# Editing a nanobody against a 3-keto-disaccharide hydrolase domain

The target is a 3-keto-disaccharide hydrolase domain-containing protein from the PVC group of bacteria, possibly just one domain of it. Its binding site spans several strands and neighbouring loops.

Target sequence: MNVKAALCLGLLLLGSSLQADEPVPKTLMTTCGKQLVSEDFAKAPPPYQGKPKGFASGYQGWFYTMGKRAGDWSVTDGSLKGVENPEVMHPATASVGFDFKDAVIACEVQMDDVPLNGRRGRNISIRATDDKDYVCTIGLYPGGFHIQKDDNDHEGPDVNEKLGSAKAPNKVGEWIPVVFEILGDEMVGTVNGVSLTGRHPNIDRPKHSVMFVIGNEGRIRNVRAWEALPNPEWEQNKAKLPAPLAPKSEKP

Starting nanobody: DVQLVESGGGLVQPGGSLRLSCAASGRTDSIRISGWFRQAPGKEREFVVAIPSFVSPKDAVSLEGRFTISRDNAKNTVYLQINSLRPEDTAVYYCASRRRYLGVNVFLPSDYDYWGQGTLVTVSS

Here is the predicted structure of the unmutated complex.
């Protein structure tokens, strides 16, 4: 058997104690440029008395809506945990703000293995947003996920358009890796190793935050984002993916 | 550059309410976070509340506690509603803004790029 395996274990332990940055994610449409966000939740929010009402200014630029509508948020074991308030019909929401048009966003999410709190379904959505509208979303749940273009500008009817859906081995209580790629009017969602691509002209616009929307109870960790650069392998990678659903509404 | 002007301070009775305004002018499209701080006599300036530009104005109305921040994008104005006023709320209230969402801590005055001159709130005993 391999004596070098024991030596490699020793080096890995030394390397892990000196870790500064995490490796970039595997991407299909994009490559990672300048890093925009790196949040590992290593430091719990301060337990300060008199924290502001209305918005909990989360540690290091995170924002979550406080009070009955936003749910309860905490940092535990290197993760941001959100719990939906069962007395209101609103999921728990938290956002990290940064300016981007094109980005690679990576994180891990967990739908907690706890009883439903009177709402139906465990799910986590990851949305790119601007100051007027939700733009595009990866929505995941046990057994699968979808990608969609959102239209929730709080003016007139909301028009969400599914761009694709797939089965994925998403299990309650397990950490699920997610990679969200946005370049121009295209997105790629990779959930638990399964990838979908979709296109909509309204994706191609400035964005100001990534919002996490948690049904019931869930957790988020290792949130990172980079500027997106074109991947020269994209056409080859795209040919291996399911054809996206045709856009039902291509309004400019 | 951005200029901030507070208004709405004054003398109020305990248990009363007051609405402060912060009008922004100049390069207001550069604002990413708006916040309120206060400084009571003999004390350090302390954080009250903040709102990032990507939060819907409608969501600000549903908040708990005595302090509610909201904004009107058409008027480039941010509001602080203070309810159930107490004598310990007596302070100069400052509007502040910053050009970045990310930073060390939204609670720190040093993270804010622009400041108003302040408006005095006095709660009588």
């Amino acid at each position: 058997m391999n004596v070098k395996a024991a030596l490699c274990l020793g080096l890995l332990l030394l390397g892990s104690s000196l870790q500064a940055d995490e490796p970039v994610p595997k991407t299909l449409m994009t490559t990672c440029g300048k890093q925009l966000v790196s949040e590992d939740f290593a430091k719990a929010p301060p337990p300060y008395q008199g924290k502001p009402k209305g918005f909990a200014s989360g540690y290091q630029g995170w924002f979550y809506t406080m009070g009955k509508r936003a749910g309860d948020w905490s940092v535990t074991d290197g993760s941001l945990k959100g719990v939906e308030n069962p007395e209101v019909m609103h999921p728990a929401t938290a956002s990290v703000g940064f300016d981007f048009k094109d980005a690679v966003i990576a994180c891990e999410v967990q739908m907690d293995d706890v009883p439903l709190n009177g709402r139906r379904g465990r799910n986590i959505s990851i949305r790119a947003t601007d100051d007027k509208d939700y733009v595009c979303t990866i929505g995941l749940y046990p057994g699968g996920f979808h990608i969609q273009k959102d239209d929730n500008d709080h003016e007139g009817p909301d028009v969400n358009e599914k761009l694709g859906s797939a089965k994925a081995p998403n299990k309650v209580g397990e950490w699920i890796p997610v990679v969200f790629e946005i370049l121009g009017d295209e997105m790629v969602g990779t959930v638990n190793g399964v990838s979908l691509t979709g296109r909509h002209p309204n994706i191609d616009r400035p964005k100001h935050s990534v919002m996490f929307v948690i049904g019931n109870e869930g957790r988020i960790r290792n949130v990172r984002a980079w500027e997106a650069l074109p991947n020269p392998e994209w056409e080859q990678n795209k040919a291996k993916l399911p054809a996206p659903l045709a856009p039902k509404s291509e309004k400019p | 550059d951005v200029q901030l002007v507070e208004s709405g301070g004054g003398l109020v009775q305990p248990g009363g309410s007051l609405r402060l305004s912060c009008a922004a002018s100049g390069r207001t499209d550069s604002i990413r976070i708006s916040g309120w701080f206060r400084q009571a006599p003999g004390k350090e300036r302390e954080f009250v509340v903040a709102i990032p530009s990507f939060v819907s104005p409608k969501d600000a109305v549903s908040l708990e506690g005595r302090f509610t921040i909201s904004r009107d994008n058409a008027k480039n104005t941010v509001y602080l509603q203070i309810n159930s006023l107490r004598p310990e709320d007596t302070a100069v209230y400052y509007c502040a803004s910053r050009r970045r969402y990310l930073g060390v801590n939204v609670f720190l005055p040093s993270d804010y790029d622009y400041w108003g001159q302040g408006t005095l709130v006095t709660v009588s005993s």

Numbering runs sequentially along each chain, without an antibody scheme. However plausible they look, all structures and binding effects here are computed, not measured. Each trial edits the current lead, the best design so far, which at first is the starting nanobody.

## The binding loops and the target's strands

Problem: What do A50F in CDR2 and Y101S in CDR3 do together?

Solution: Predicted affinity decreases sharply. Binder Y101 lies against target G97, F98 and H208, while A50 has no stable contact. Losing the aromatic ring is a plausible cost, but the variant cannot be placed reliably, so its contacts are unknown.

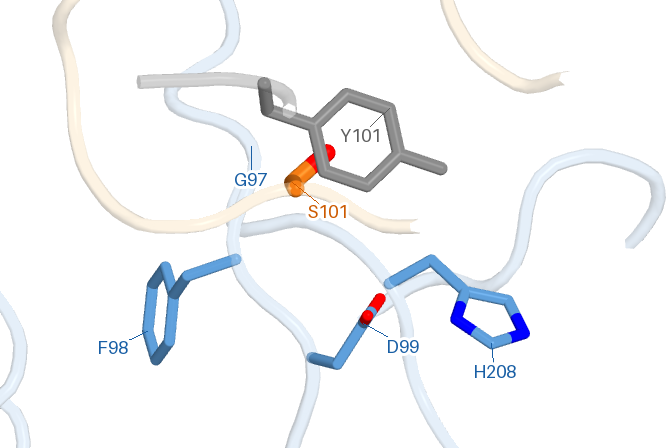
Y101S, with the old side chain gray, the new one orange, and target G97, F98, D99 and H208 blue. In every panel, a dashed line is a polar contact in that particular model; only those that persist from model to model count as bonds in the text.

Problem: How does CDR2 respond to F54V and V55A?

Solution: The variant is expected to be a weaker binder. Binder F54 nestles among target F63, S95, G97, H208 and S209, whereas V55 has no regular partner. The new pose is uncertain, but valine probably cannot fill the ring's space.

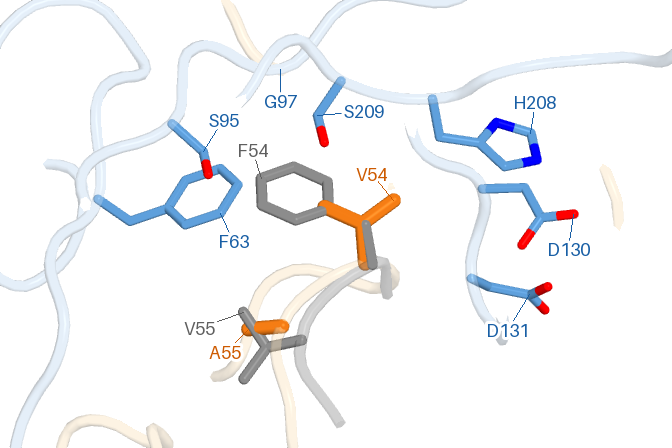
F54V and V55A near target F63, S95, G97, H208 and S209.

Problem: What follows from R100P and F107G in CDR3?

Solution: The predicted effect is negative. Binder F107 rests on target S57, and R100 makes no lasting contact. No dependable pose emerges; glycine may forfeit that packing, or proline may distort the loop.

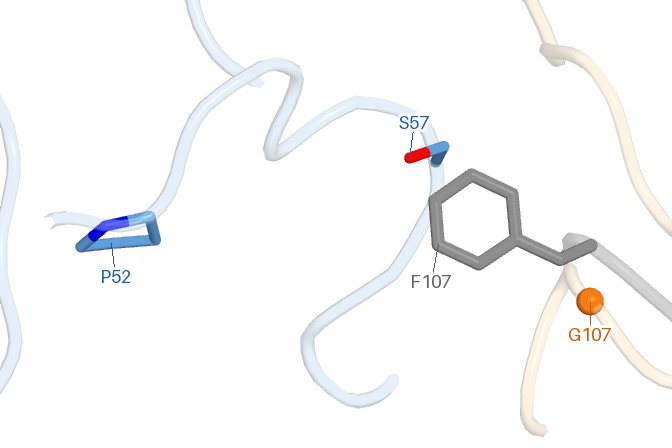
F107G beside target P52 and S57.

Problem: What happens with R32G in CDR1 and S56D in CDR2?

Solution: By the model, this design is less likely to bind. Binder R32 forms a salt bridge with target D99, while S56 only grazes target H154. The new contacts are unresolved, but glycine cannot supply that charge pairing.

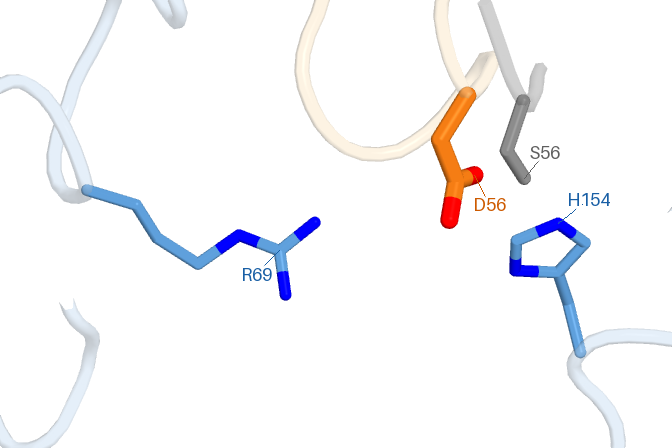
S56D near target R69 and H154.

Problem: How do S53R in CDR2 and Y101K fare?

Solution: Predicted affinity decreases. Binder S53 just brushes target D131, so arginine might seem a natural partner, yet no reliable pose supports that pairing. Lysine may also replace Y101's flat ring poorly against target G97, F98 and H208.

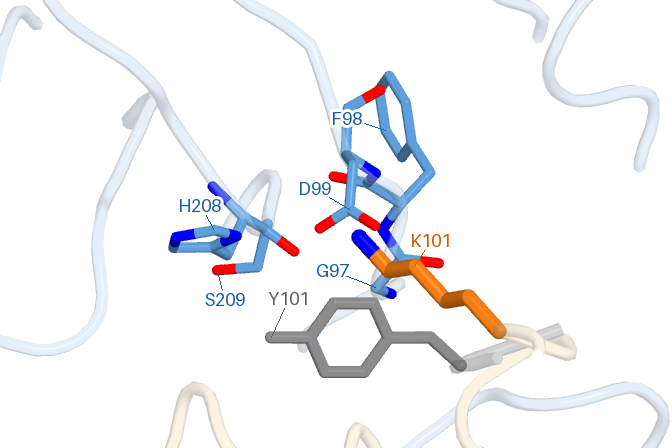
Y101K laid onto the earlier pose, near target G97, F98 and H208.

Problem: What is the effect of I51V and V55E in CDR2?

Solution: A weaker binder is expected. Neither original residue steadily touches the target, and the variant's placement is unclear, so contacts do not explain the result.

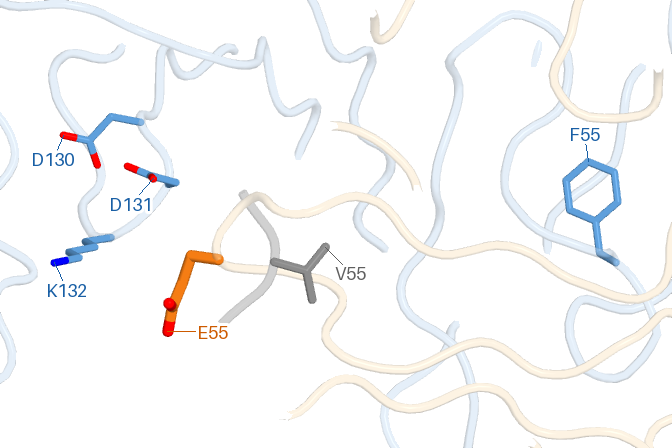
V55E with target F55, D130, D131 and K132.

Problem: Where does pairing R32T with A50L lead?

Solution: The predicted effect is strongly negative. Short, neutral threonine cannot reproduce the salt bridge to target D99. Leucine might also crowd the binder's own structure at position 50, though there is no trustworthy pose to check.

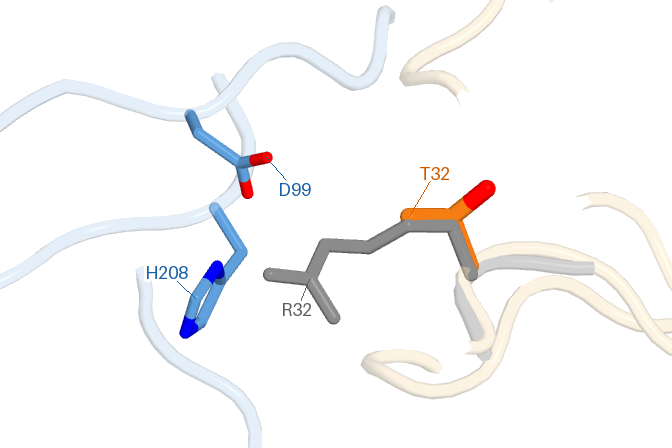
R32T overlaid on the earlier pose beside target D99 and H208.

Problem: What do F54I and V55D bring?

Solution: Binding becomes far less likely, by the model. Branched isoleucine may fit poorly where the flat F54 ring meets target F63 and H208, and aspartate could be repelled by nearby target D130 and D131. Both are inferences, since the new arrangement is unresolved.

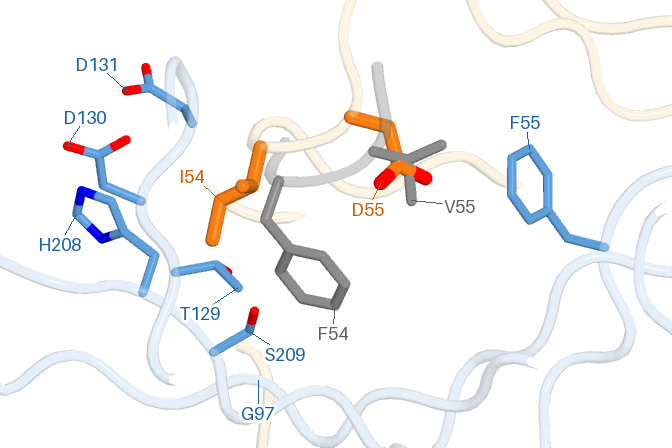
F54I and V55D laid onto the earlier pose, near target G97, D130, D131 and H208.

Problem: How do two tyrosines, R32Y and F54Y, compare with the current lead?

Solution: Predicted affinity falls steeply. Position 32 loses the charge that pairs with target D99, and position 54 adds a hydroxyl to a closely surrounded ring. The variant has no convincing pose, and either edit could be responsible.

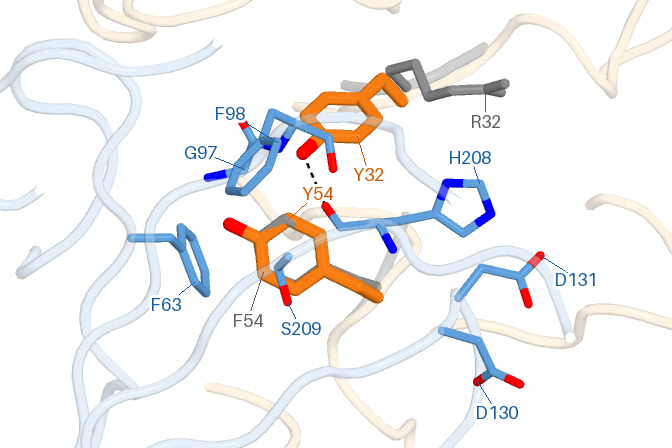
F54Y and R32Y with target F63, G97, F98, H208 and S209.

Problem: What results from K58D in CDR2 with R100P?

Solution: The design is expected to bind more weakly. Binder K58 leans on target H154 and hydrogen-bonds to its backbone, while R100 has no steady partner. With the new contacts unknown, the cost could lie in losing that lysine or in proline constraining CDR3.

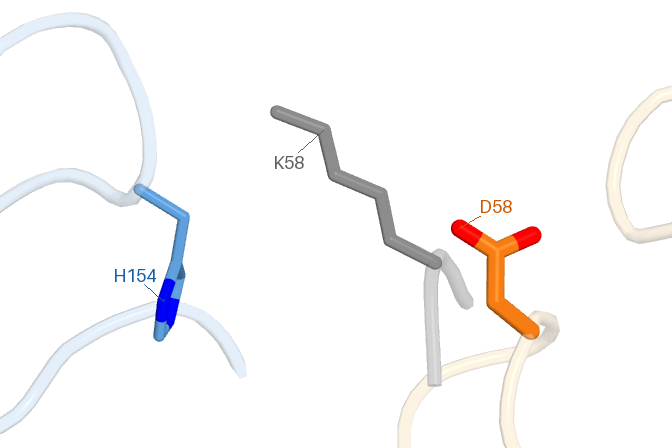
K58D beside target H154.

Problem: What about R32T with Y101N?

Solution: Predicted affinity drops greatly. These edits remove both the charge facing target D99 and the ring against target G97, F98 and H208. Small polar residues probably replace neither, although their placement is uncertain.

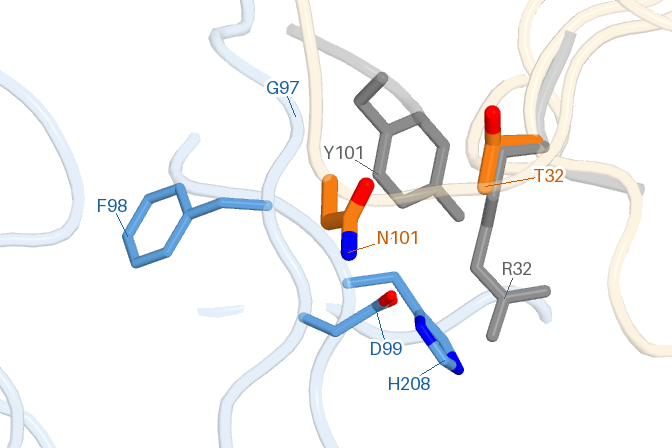
Y101N and R32T overlaid on the earlier pose, near target G97, F98, D99 and H208.

## CDR3, CDR2 and the target loop around G58

Problem: How do R98T and R100G in CDR3 change things?

Solution: The variant is expected to be a much stronger binder, and it becomes the current lead. Neither position holds a steady target contact before or after. However, the pose shifts, and binder V106 gains a backbone-to-backbone hydrogen bond with target G58. Removing two long, charged side chains may let CDR3 settle differently, but neither edit can be credited alone.

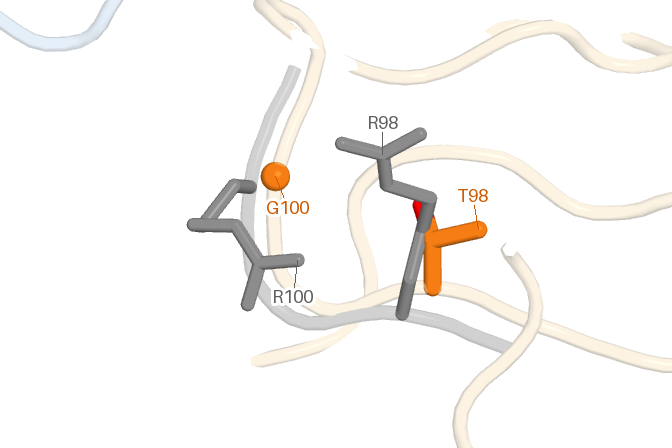
R98T and R100G, with no target residue close enough to be drawn.

Problem: With T98 and G100 carried forward, what do P52A in CDR2 and N105P in CDR3 do?

Solution: The predicted effect is large and negative. Binder P52 sits against target F63, and N105 against target Y59. The variant's pose is unsettled; removing one proline and adding another may reshape both loops.

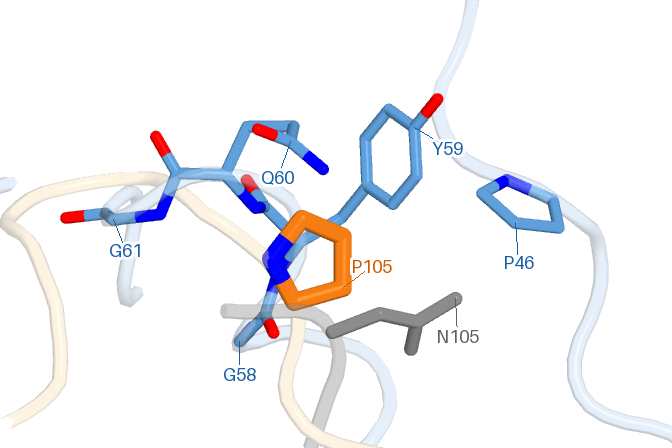
N105P laid onto the earlier pose beside target G58, Y59, Q60 and G61.

Problem: How does the current lead take R32Q with L102H in CDR3?

Solution: It becomes much less likely to bind, by the model. Glutamine lacks the charge for R32's salt bridge to target D99, and polar histidine may suit target F98 less well than the leucine touching it. No firm pose separates these explanations.

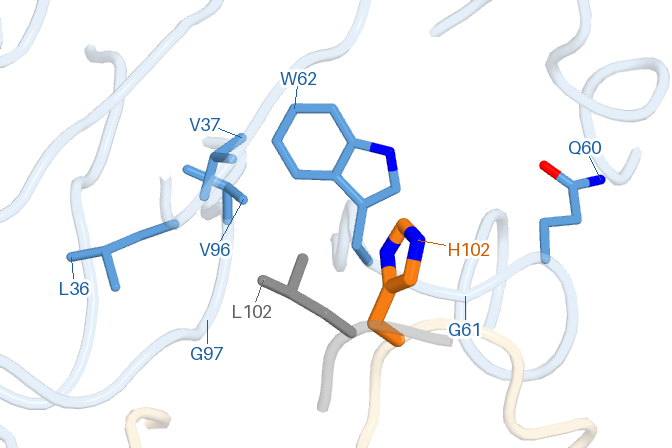
L102H near target L36, V37, W62, V96 and G97.

Problem: What comes of A50E with V106H in CDR3?

Solution: Predicted affinity decreases substantially. Binder V106 fits against target G58 and F63 alongside its backbone hydrogen bond, while A50 still has no stable contact. The new geometry is unknown, but histidine may be too bulky, or glutamate's charge poorly accommodated.

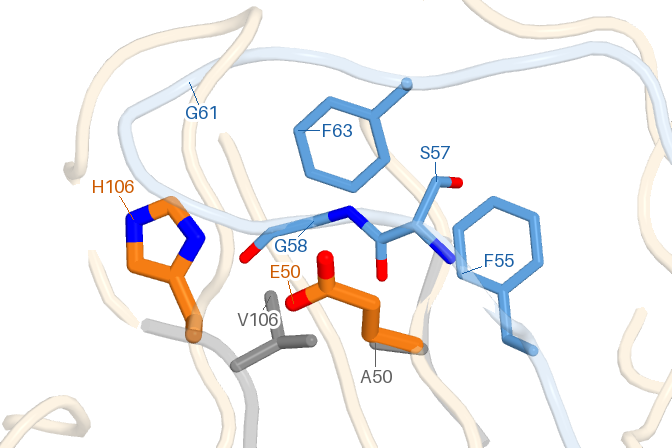
V106H and A50E overlaid on the earlier pose, near target S57, G58 and F63.

Problem: What do V55L and K58D do in CDR2?

Solution: Predicted affinity increases, and both edits join the current lead. Binder L55 reaches target F63, where V55 had no steady contact. K58 no longer holds target H154 going into this trial, and D58 has no partner either, which may make the edit cheaper than it was earlier. The pose also shifts: binder S53 gains a hydrogen bond to target D131, and framework V61 meets target S57 and F63. Leucine's longer hydrophobic reach is a plausible contributor, though it is not tested alone.

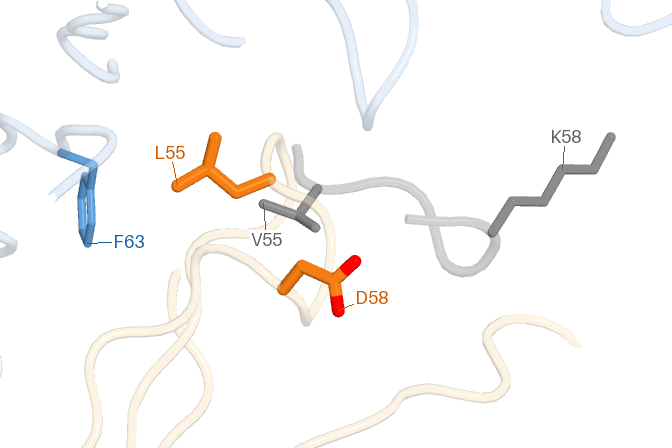
K58D and V55L near target F63, with the old binder laid onto the new pose.

## The whole interface

The best design overall carries V55L, K58D, R98T and R100G. Its interface is confidently modelled, and it is expected to bind far more strongly than the start.

Final sequence: DVQLVESGGGLVQPGGSLRLSCAASGRTDSIRISGWFRQAPGKEREFVVAIPSFLSPDDAVSLEGRFTISRDNAKNTVYLQINSLRPEDTAVYYCASTRGYLGVNVFLPSDYDYWGQGTLVTVSS

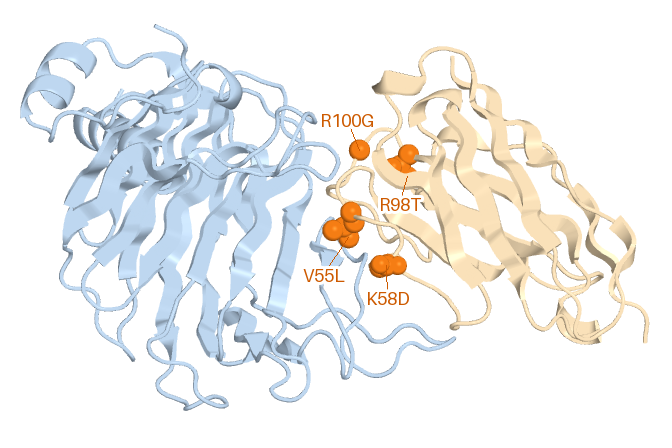
The final complex, with the target pale blue, the binder pale orange and side chains that differ from the start as orange spheres.

The predictions favor hydrophobic cover for target F63, supplied by binder I33, P52, F54, L55, V61 and V106. They favor keeping phenylalanine at binder position 54 and tyrosine at 101 against target G97 and H208, with leucine at 102 against target F98. Among polar contacts, positively charged binder R32 pairs with target D99, and small binder S53 with target D131.

They also favor a CDR3 whose backbone can lie along the target, with binder Y101, V104 and V106 hydrogen-bonding to target G61, Q60 and G58 respectively. Smaller, neutral residues at binder positions 98 and 100 accompany that fit.

Because every edit comes in a pair, the warnings are tentative. In the binder, the predictions argue against removing R32's charge, replacing F54 or Y101, enlarging A50, making position 55 acidic, and placing proline at 100 or 105 or histidine at 102 or 106.